The target is the acyl-coenzyme A thioesterase THEM4 from Bacillota: MSEHSLTRQAMEAALRALEQQVQEEQAGTINSWLCPHFESCDPEGRIYTCSFALRKEYANPGGTLHGGLVGVIFDTAMGHLSALYAGGMTPTVTMNISYLRPVPVDGPVLVRSRLDKPGQTINYISAEAFTASAPEKILATASGAYLALRNK

The starting binder is a nanobody: QVQLVESGGGLVQAGGSLRLSCAASGLTFSSNGSGWFRQAPGKEREFVAAIYRSGSTTYADSVKGRFTISRDNSKNTQYLQMNSLKPEDTAVYYCAAFLVSGGGFPALQIYWGQGTQVTVSS

Here is the predicted structure of the unmutated complex.
Amino acid sequence: MSEHSLTRQAMEAALRALEQQVQEEQAGTINSWLCPHFESCDPEGRIYTCSFALRKEYANPGGTLHGGLVGVIFDTAMGHLSALYAGGMTPTVTMNISYLRPVPVDGPVLVRSRLDKPGQTINYISAEAFTASAPEKILATASGAYLALRNK
Amino acid sequence: QVQLVESGGGLVQAGGSLRLSCAASGLTFSSNGSGWFRQAPGKEREFVAAIYRSGSTTYADSVKGRFTISRDNSKNTQYLQMNSLKPEDTAVYYCAAFLVSGGGFPALQIYWGQGTQVTVSS
């Protein structure tokens, strides 16, 4: 993070700026189709919550979100949080997903990510996916490691 | 190197207006998000306004309807037009830029200006 204190409002503005640029720069890509929408953040806990508008076209044959696209929404949300704290490029090194319940495609799904351990070279992030109507009913979890490639 | 330079601050009576400017070098506002923050003595730095690459804007509730953020891409400069100023608006105002690098991996850097003082007398 920069030399200034991170406030909730600065964290929100930065994440919204990233959302907007990804949406526009990457039009016609999976990232723009599954672009996160800012919901809330907590800089003290290093927590970022966003939502993804899902569609029936994203479903597996069973009618719920394709398991690979669950990976996309986690990677995007966790990557944006990592980018904020890395202050630079943040490639994914590893990500592990536990699929606990089917993820519906008929409404938004929320992802709450937490930077568990900031590092000089690796950021460790965990996340969970849920719906607004049943936030305690966790649909999937993820954990991952992201390179912190800082630009000076 | 990225530099953000604010100008246009000063002393103004309540009800008055000021326009802040922030000129950038080393990045372009048309390709990135940018905004204004402020910090009064003894308080945390708070969000004022942002303008995004698309041109869409967001404002803190305390300034909605009074402040307008804009940019002039030909001059690589963003502005904050502050109308109906109140003593509560007294603060150091900081320009911020949210540099996002494209590609398959997100990158985000936050750059800050040095600040410009706005003082609103009653």

The site combines a long target helix, including Ala10 through Glu25, a second helix bearing His80, Ala83 and Leu84, and a loop from Gly87 to Pro91. The binder's CDR2 and framework lie against the long helix, while CDR3 reaches all three elements. Numbering is sequential along each chain, so it differs from standard antibody schemes.

All structures and binding outcomes here are computed predictions rather than measurements. Each mutant is compared with the parent sequence, meaning the best design up to that point.

## Mutant 1

The mutant with lysine in place of Ser31, tyrosine in place of Phe105 and serine in place of Ala107 is predicted to bind more favorably than the parent sequence. In CDR3, Tyr105 keeps an aromatic ring against target Met89 and Pro91, and Ser107 stays on target Met89 but leaves Gly88. Lys31, in CDR1, makes no lasting contact. These contacts do not explain the gain, but all three substitutions carry forward.

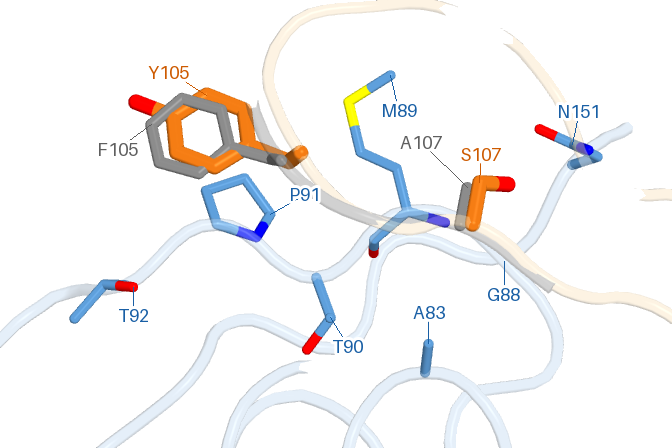
Tyr105 and Ser107 near target Met89 and Pro91, with old side chains gray, new ones orange and target residues blue. Dashes in these pictures mark polar contacts in a single prediction; the text follows the consensus of the predictions, so the two can differ.

## Mutant 2

With proline in place of Gly33, lysine in place of Ser56 and arginine in place of Gln109, the complex shows improved predicted binding. Pro33 rests on target Ala17, which glycine only grazed, and may also stiffen CDR1. Arg109 gives up packing on target Gly87 and Asn151 but hydrogen-bonds to the latter's backbone. Lys56, like the serine, just brushes target Gln20. Credit cannot be divided among the three, and this becomes the parent sequence.

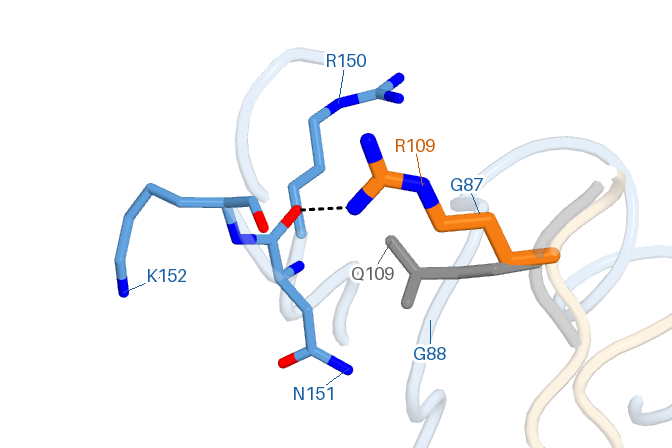
Arginine in place of Gln109, near target Gly87 and Asn151.

## Mutant 3

Carrying glycine in place of Arg53, phenylalanine in place of Tyr105 and serine in place of Pro106, the binder is predicted to bind about as well as the parent sequence, which is retained. Gly53 loses the salt bridge to target Glu25. Ser106 loses packing on target Gly79 and His80 but keeps the backbone hydrogen bond to Thr90, and Phe105 packs as tyrosine does. Neither the salt bridge nor the tyrosine hydroxyl seems essential in this combination.

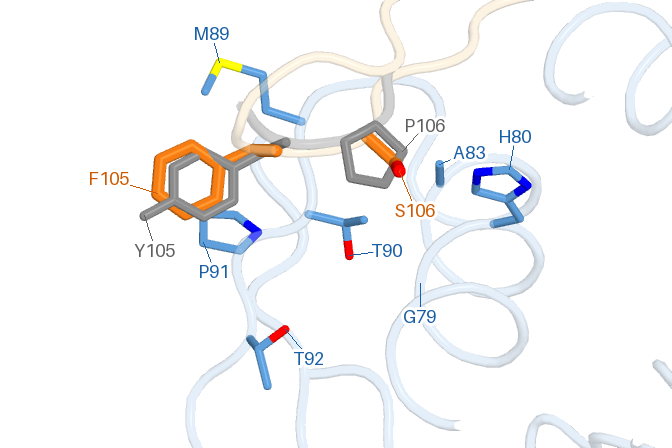
Ser106 and Phe105 near target His80, Met89, Thr90 and Pro91.

## Mutant 4

Glutamate in place of Tyr52, phenylalanine in place of Tyr105 and isoleucine in place of Ser107, set against the parent sequence, give far weaker predicted binding. No reliable arrangement of the complex emerges. Phe105 was tolerated before, so suspicion falls on the other two: glutamate removes the ring lying on target Ala17 and Gln20, and isoleucine may crowd the target loop.

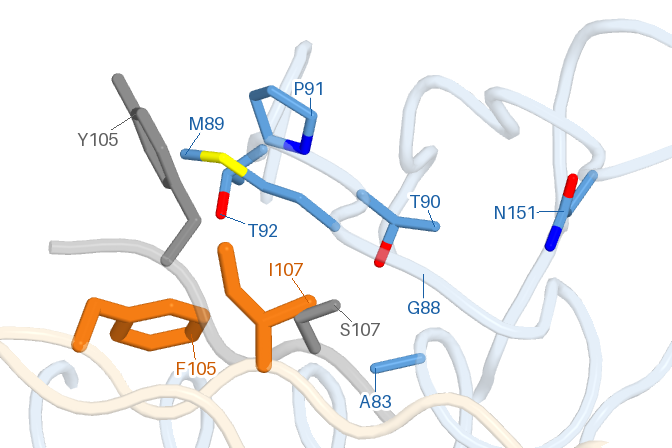
Ile107 and Phe105 near target Gly88, Met89 and Pro91.

## Mutant 5

The mutant with asparagine in place of Pro33, asparagine in place of Gly102 and valine in place of Ile110 is computed to bind far less favorably, and docks differently. Asn33 hardly reaches target Ala17, Asn102 loses glycine's backbone hydrogen bond to target Gln26, and Val110 meets target Ala10 instead of Ala14. With the whole binder displaced, these changes could be causes or consequences.

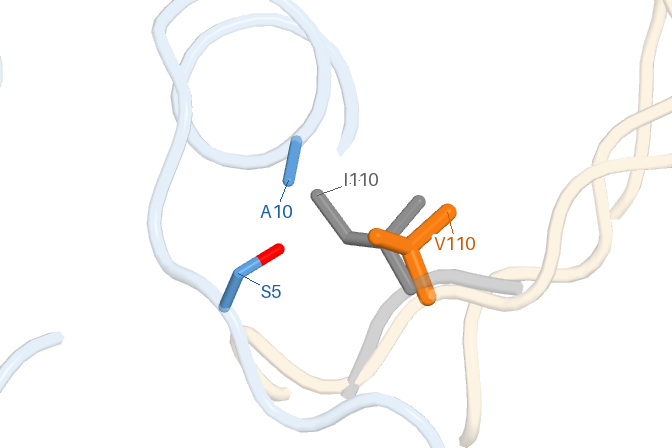
Valine in place of Ile110 near target Ser5 and Ala10, with the old binder laid onto the new pose.

## Mutant 6

With glutamine in place of Ser54, serine in place of Gly102 and arginine in place of Leu108, the modelled complex shows severely impaired binding and a shifted pose. Gln54 loses serine's hydrogen bonds to target Glu24, and Ser102 loses the bond to target Gln26. Leu108 sat among target Ala14, Ala83 and Leu84, its backbone bonded to Gly88, whereas arginine lies against target Leu6 and Leu84. A charge plausibly suits that nonpolar pocket poorly.

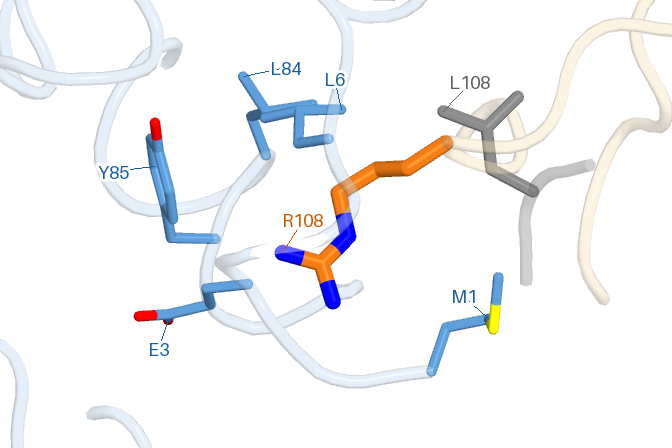
Arginine in place of Leu108 near target Leu6 and Leu84, with the old binder laid onto the new pose.

## Mutant 7

Carrying only phenylalanine in place of Tyr52, the nanobody is expected to be a much weaker binder. The ring still covers target Ala17 and Gln20 and now touches Arg16. Elsewhere, binder Phe37 and Phe47 lose interactions with target Gln9, and Ile110 leaves target Ala14. The single substitution shows that the hydroxyl matters to the prediction, although the local contacts do not reveal why.

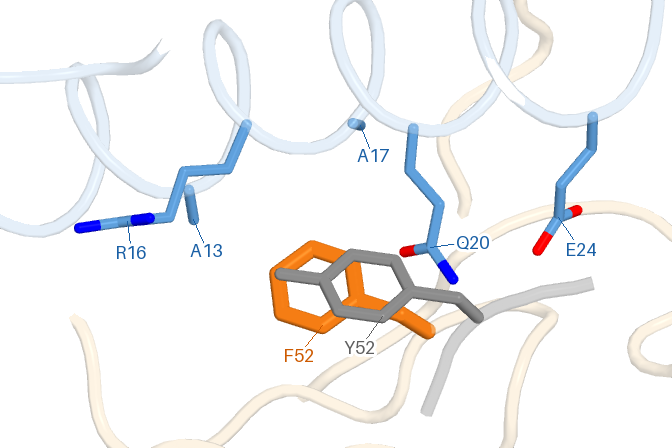
Phenylalanine in place of Tyr52, near target Arg16, Ala17 and Gln20.

## Mutant 8

Glutamate in place of Pro33, asparagine in place of Phe98 and serine in place of Gly103 make predicted binding far weaker, with no dependable binding mode. In the parent sequence, Phe98 covers target Ala13, Ala14 and Ala17, Pro33 also meets Ala17, and Gly103 hydrogen-bonds to target Gln26. Alanines offer no side-chain partners for polar groups, so glutamate and asparagine probably make poor neighbors here.

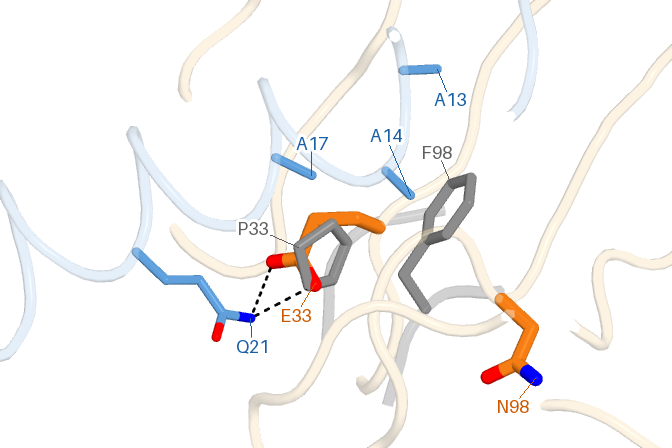
Asn98 and Glu33 near target Ala13, Ala14 and Ala17.

## Mutant 9

The mutant with glutamate in place of Lys56, arginine in place of Gly103 and alanine in place of Arg109 is predicted to bind much less favorably. Glu56 gains a salt bridge to target Arg16 and a hydrogen bond to Gln20. The backbone bond at position 103 moves from target Gln26 to Glu25, and Ala109 loses the bond to target Asn151. New polar contacts do not guarantee a better design, and the culprit remains unclear.

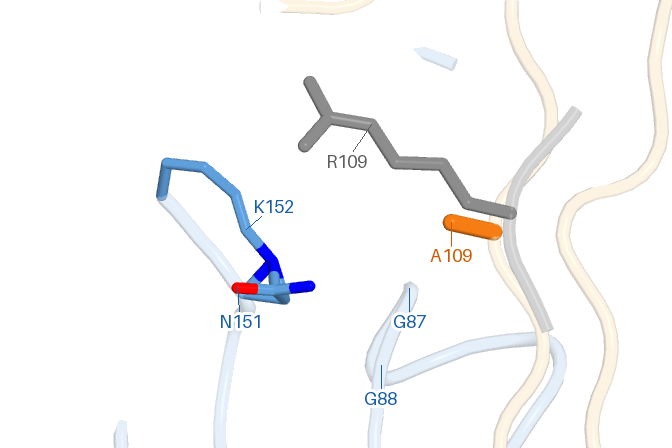
Alanine in place of Arg109, near target Gly87 and Asn151.

## Mutant 10

With alanine in place of Val100, glutamate in place of Gly103 and valine in place of Leu108, predicted binding is essentially unchanged, so the parent sequence stays. Ala100 trades target Ala17 for Leu18 and gains a backbone bond to Gln21. Glu103 bonds through its backbone to target Glu25, though this brings like charges together. Val108 loses the bond to target Gly88 but packs against Ala14, Leu18 and Leu84, suggesting that a smaller aliphatic side chain can serve.

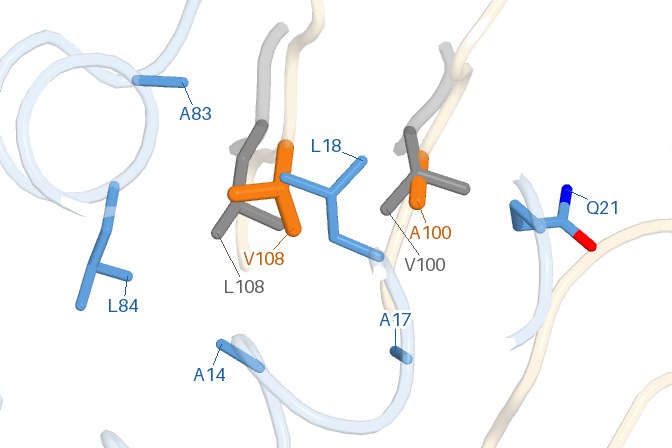
Val108 and Ala100 near target Ala14, Leu18, Gln21 and Leu84.

## Mutant 11

Carrying aspartate in place of Tyr52, arginine in place of Tyr105 and glycine in place of Ser107, the binder is expected to be far weaker, and the model cannot place it with confidence. Two rings, one on target Ala17 and Gln20 and one on Met89 and Pro91, give way to charges. That lost packing is a likelier cause than trimming the lightly engaged Ser107.

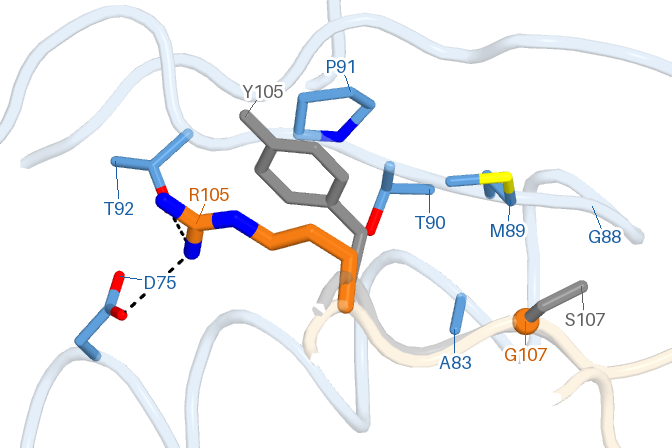
Arg105 and Gly107 near target Gly88, Met89 and Pro91.

## Mutant 12

Threonine in place of Ser54, proline in place of Ser107 and tyrosine in place of Leu108 yield far weaker predicted binding than the parent sequence. The pose is too uncertain to read. Threonine might disturb the bonds to target Glu24, proline might distort CDR3, and tyrosine might overfill the pocket by target Ala83 and Leu84.

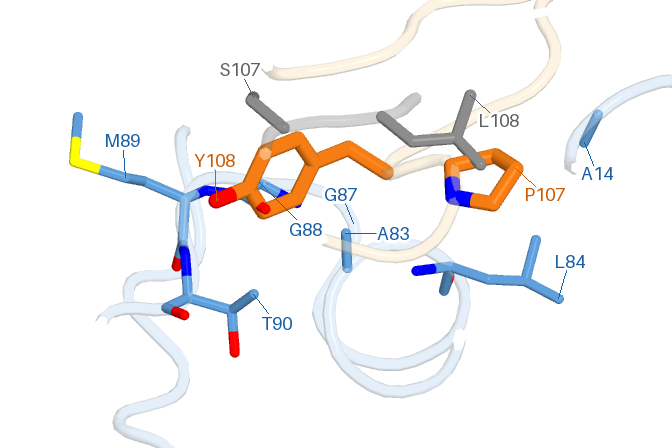
Tyr108 and Pro107 near target Ala83, Leu84 and Gly88, with the mutant laid onto the parent sequence's pose.

## Mutant 13

The mutant with aspartate in place of Tyr105 is computed to bind far less favorably. Aspartate still touches target Pro91 but loses Met89, and binder Gly103 loses its bond to target Gln26. Since both phenylalanine and tyrosine are tolerated, this nonpolar patch seems to want a broad ring rather than a short, charged side chain.

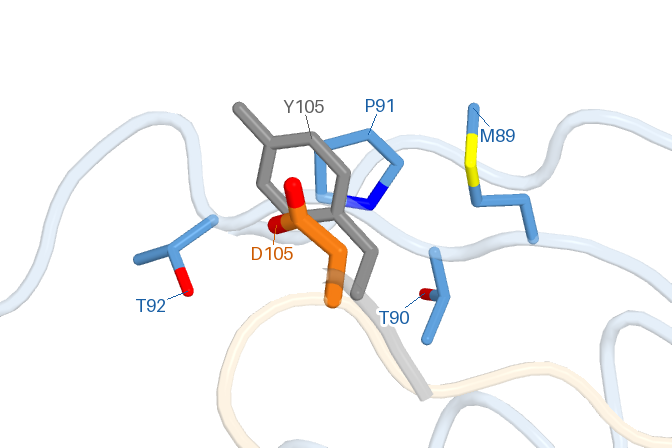
Aspartate in place of Tyr105, near target Met89 and Pro91.

## Mutant 14

With asparagine in place of Ser54, threonine in place of Lys56 and phenylalanine in place of Leu108, the complex shows sharply impaired predicted binding. Asn54 bonds to target Gln20 instead of Glu24, Thr56 has no lasting contact, and Phe108 keeps leucine's partners. Binder Tyr52 slips off target Ala17, and framework interactions with target Gln9 are lost. Either the CDR2 changes or the bulkier ring could be unsettling the fit.

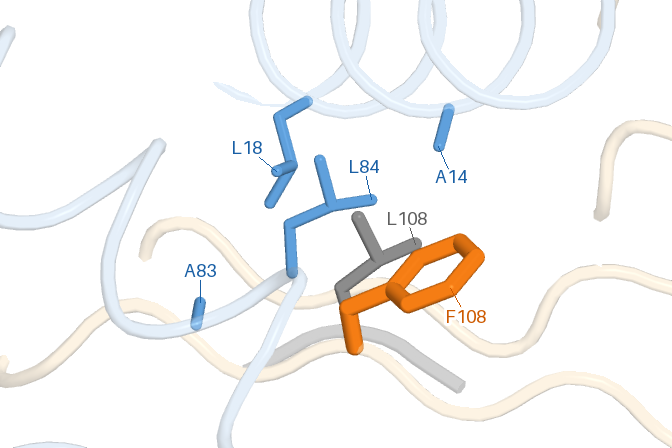
Phenylalanine in place of Leu108, near target Ala14, Ala83 and Leu84.

## Mutant 15

Carrying isoleucine in place of Val100, the nanobody is predicted to be a stronger binder. Isoleucine keeps target Ala17 and Gln21 and also reaches Leu18, so its extra carbon probably fills nonpolar space along the helix. Binder Lys56 and Ser101 gain hydrogen bonds to target Gln20 and Gln21, respectively, while Gly102 and Gly103 lose theirs to target Gln26. This becomes the parent sequence.

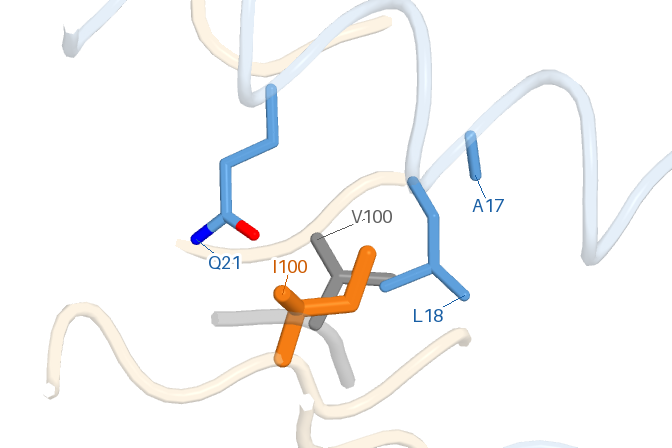
Isoleucine in place of Val100, near target Ala17, Leu18 and Gln21.

## Mutant 16

Lysine in place of Arg53, leucine in place of Gly102 and valine in place of Pro106 give stronger predicted binding than the parent sequence. Lys53 preserves the salt bridge to target Glu25. Where glycine only grazed target Gln21, Leu102 lies across Gln21, Val22, Glu25 and Gln26. Val106 keeps target His80 and the backbone bond to Thr90, and trades Gly79 for Leu18. Broader nonpolar packing is a plausible reason, though no substitution is isolated. All three carry forward.

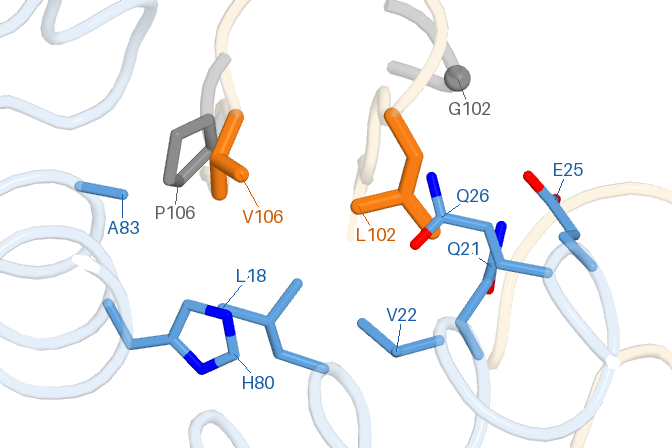
Val106 and Leu102 near target Leu18, Val22, Gln26 and His80.

## Mutant 17

The mutant with tyrosine in place of Lys53, phenylalanine in place of Ile100 and aspartate in place of Ser107 is predicted to bind far less favorably. Tyr53 touches target Glu25 without a salt bridge, though mutant 3 tolerated that loss. Phe100 and Asp107 keep their predecessors' partners, leaving the drop unexplained by contacts. Crowding at 100, or a charge pressed against target Gly88 and Met89, may contribute.

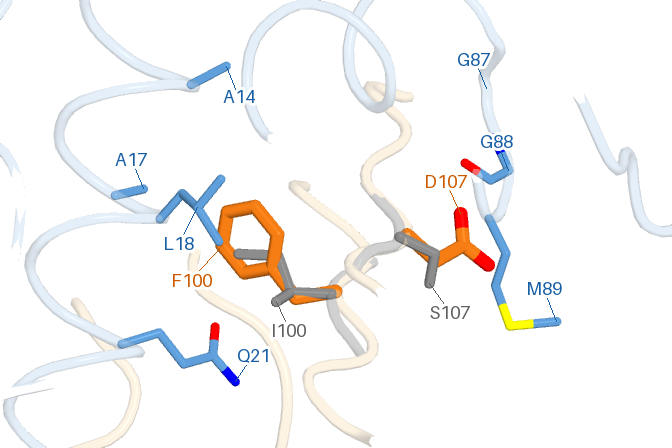
Phe100 and Asp107 near target Ala17, Leu18, Gly88 and Met89.

## Mutant 18

With proline in place of Leu108, predicted binding is severely impaired and no trustworthy pose remains. Leucine bridges both target helices through Ala14, Leu18, Ala83 and Leu84. Because valine was tolerated, smaller size alone seems an insufficient reason, and proline's constrained backbone probably bends CDR3 away from this pocket.

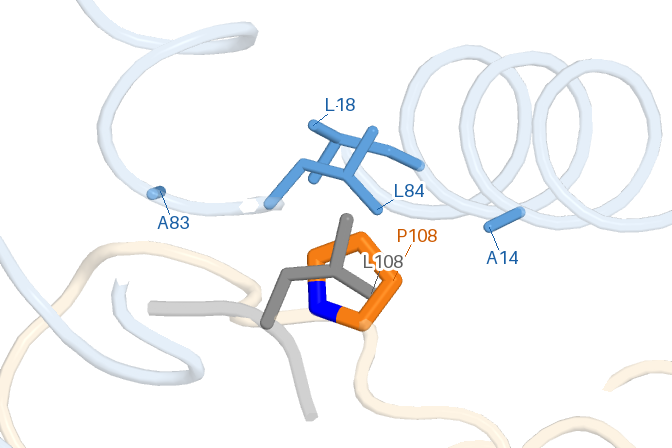
Proline in place of Leu108, near target Ala14, Leu18, Ala83 and Leu84.

## What the target wants

The best design overall is mutant 16, which has a confidently modelled interface and is predicted to bind far better than the starting nanobody: QVQLVESGGGLVQAGGSLRLSCAASGLTFSKNPSGWFRQAPGKEREFVAAIYKSGKTTYADSVKGRFTISRDNSKNTQYLQMNSLKPEDTAVYYCAAFLISLGGYVSLRIYWGQGTQVTVSS

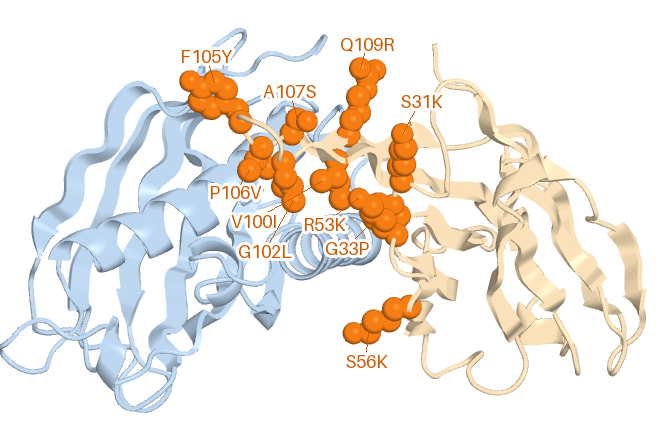
The final complex, with the target pale blue, the binder pale orange and side chains that differ from the start as orange spheres.

The predictions favor nonpolar cover along the target's long helix. Binder Phe98 and Pro33 lie on its alanines, isoleucine at 100 improves on valine, and Leu102 extends the packing to target Val22. Binder position 108 suits leucine or valine between the helices, while 105 suits tyrosine or phenylalanine against target Met89 and Pro91. At 106, several side chains preserve the backbone bond to target Thr90.

In CDR2, the predictions favor tyrosine specifically at 52. Ser54 bonding to target Glu24 is worth keeping, although it is only ever replaced alongside other residues, and the salt bridge from 53 appears optional.

The clearest things to avoid are phenylalanine at 52, aspartate at 105 and proline at 108, each of which alone sharply weakens predicted binding. Combined substitutions suggest, less firmly, avoiding polar residues at 33 and 98, large rings at 100 and 108, charge at 108, and bulk or charge at 107.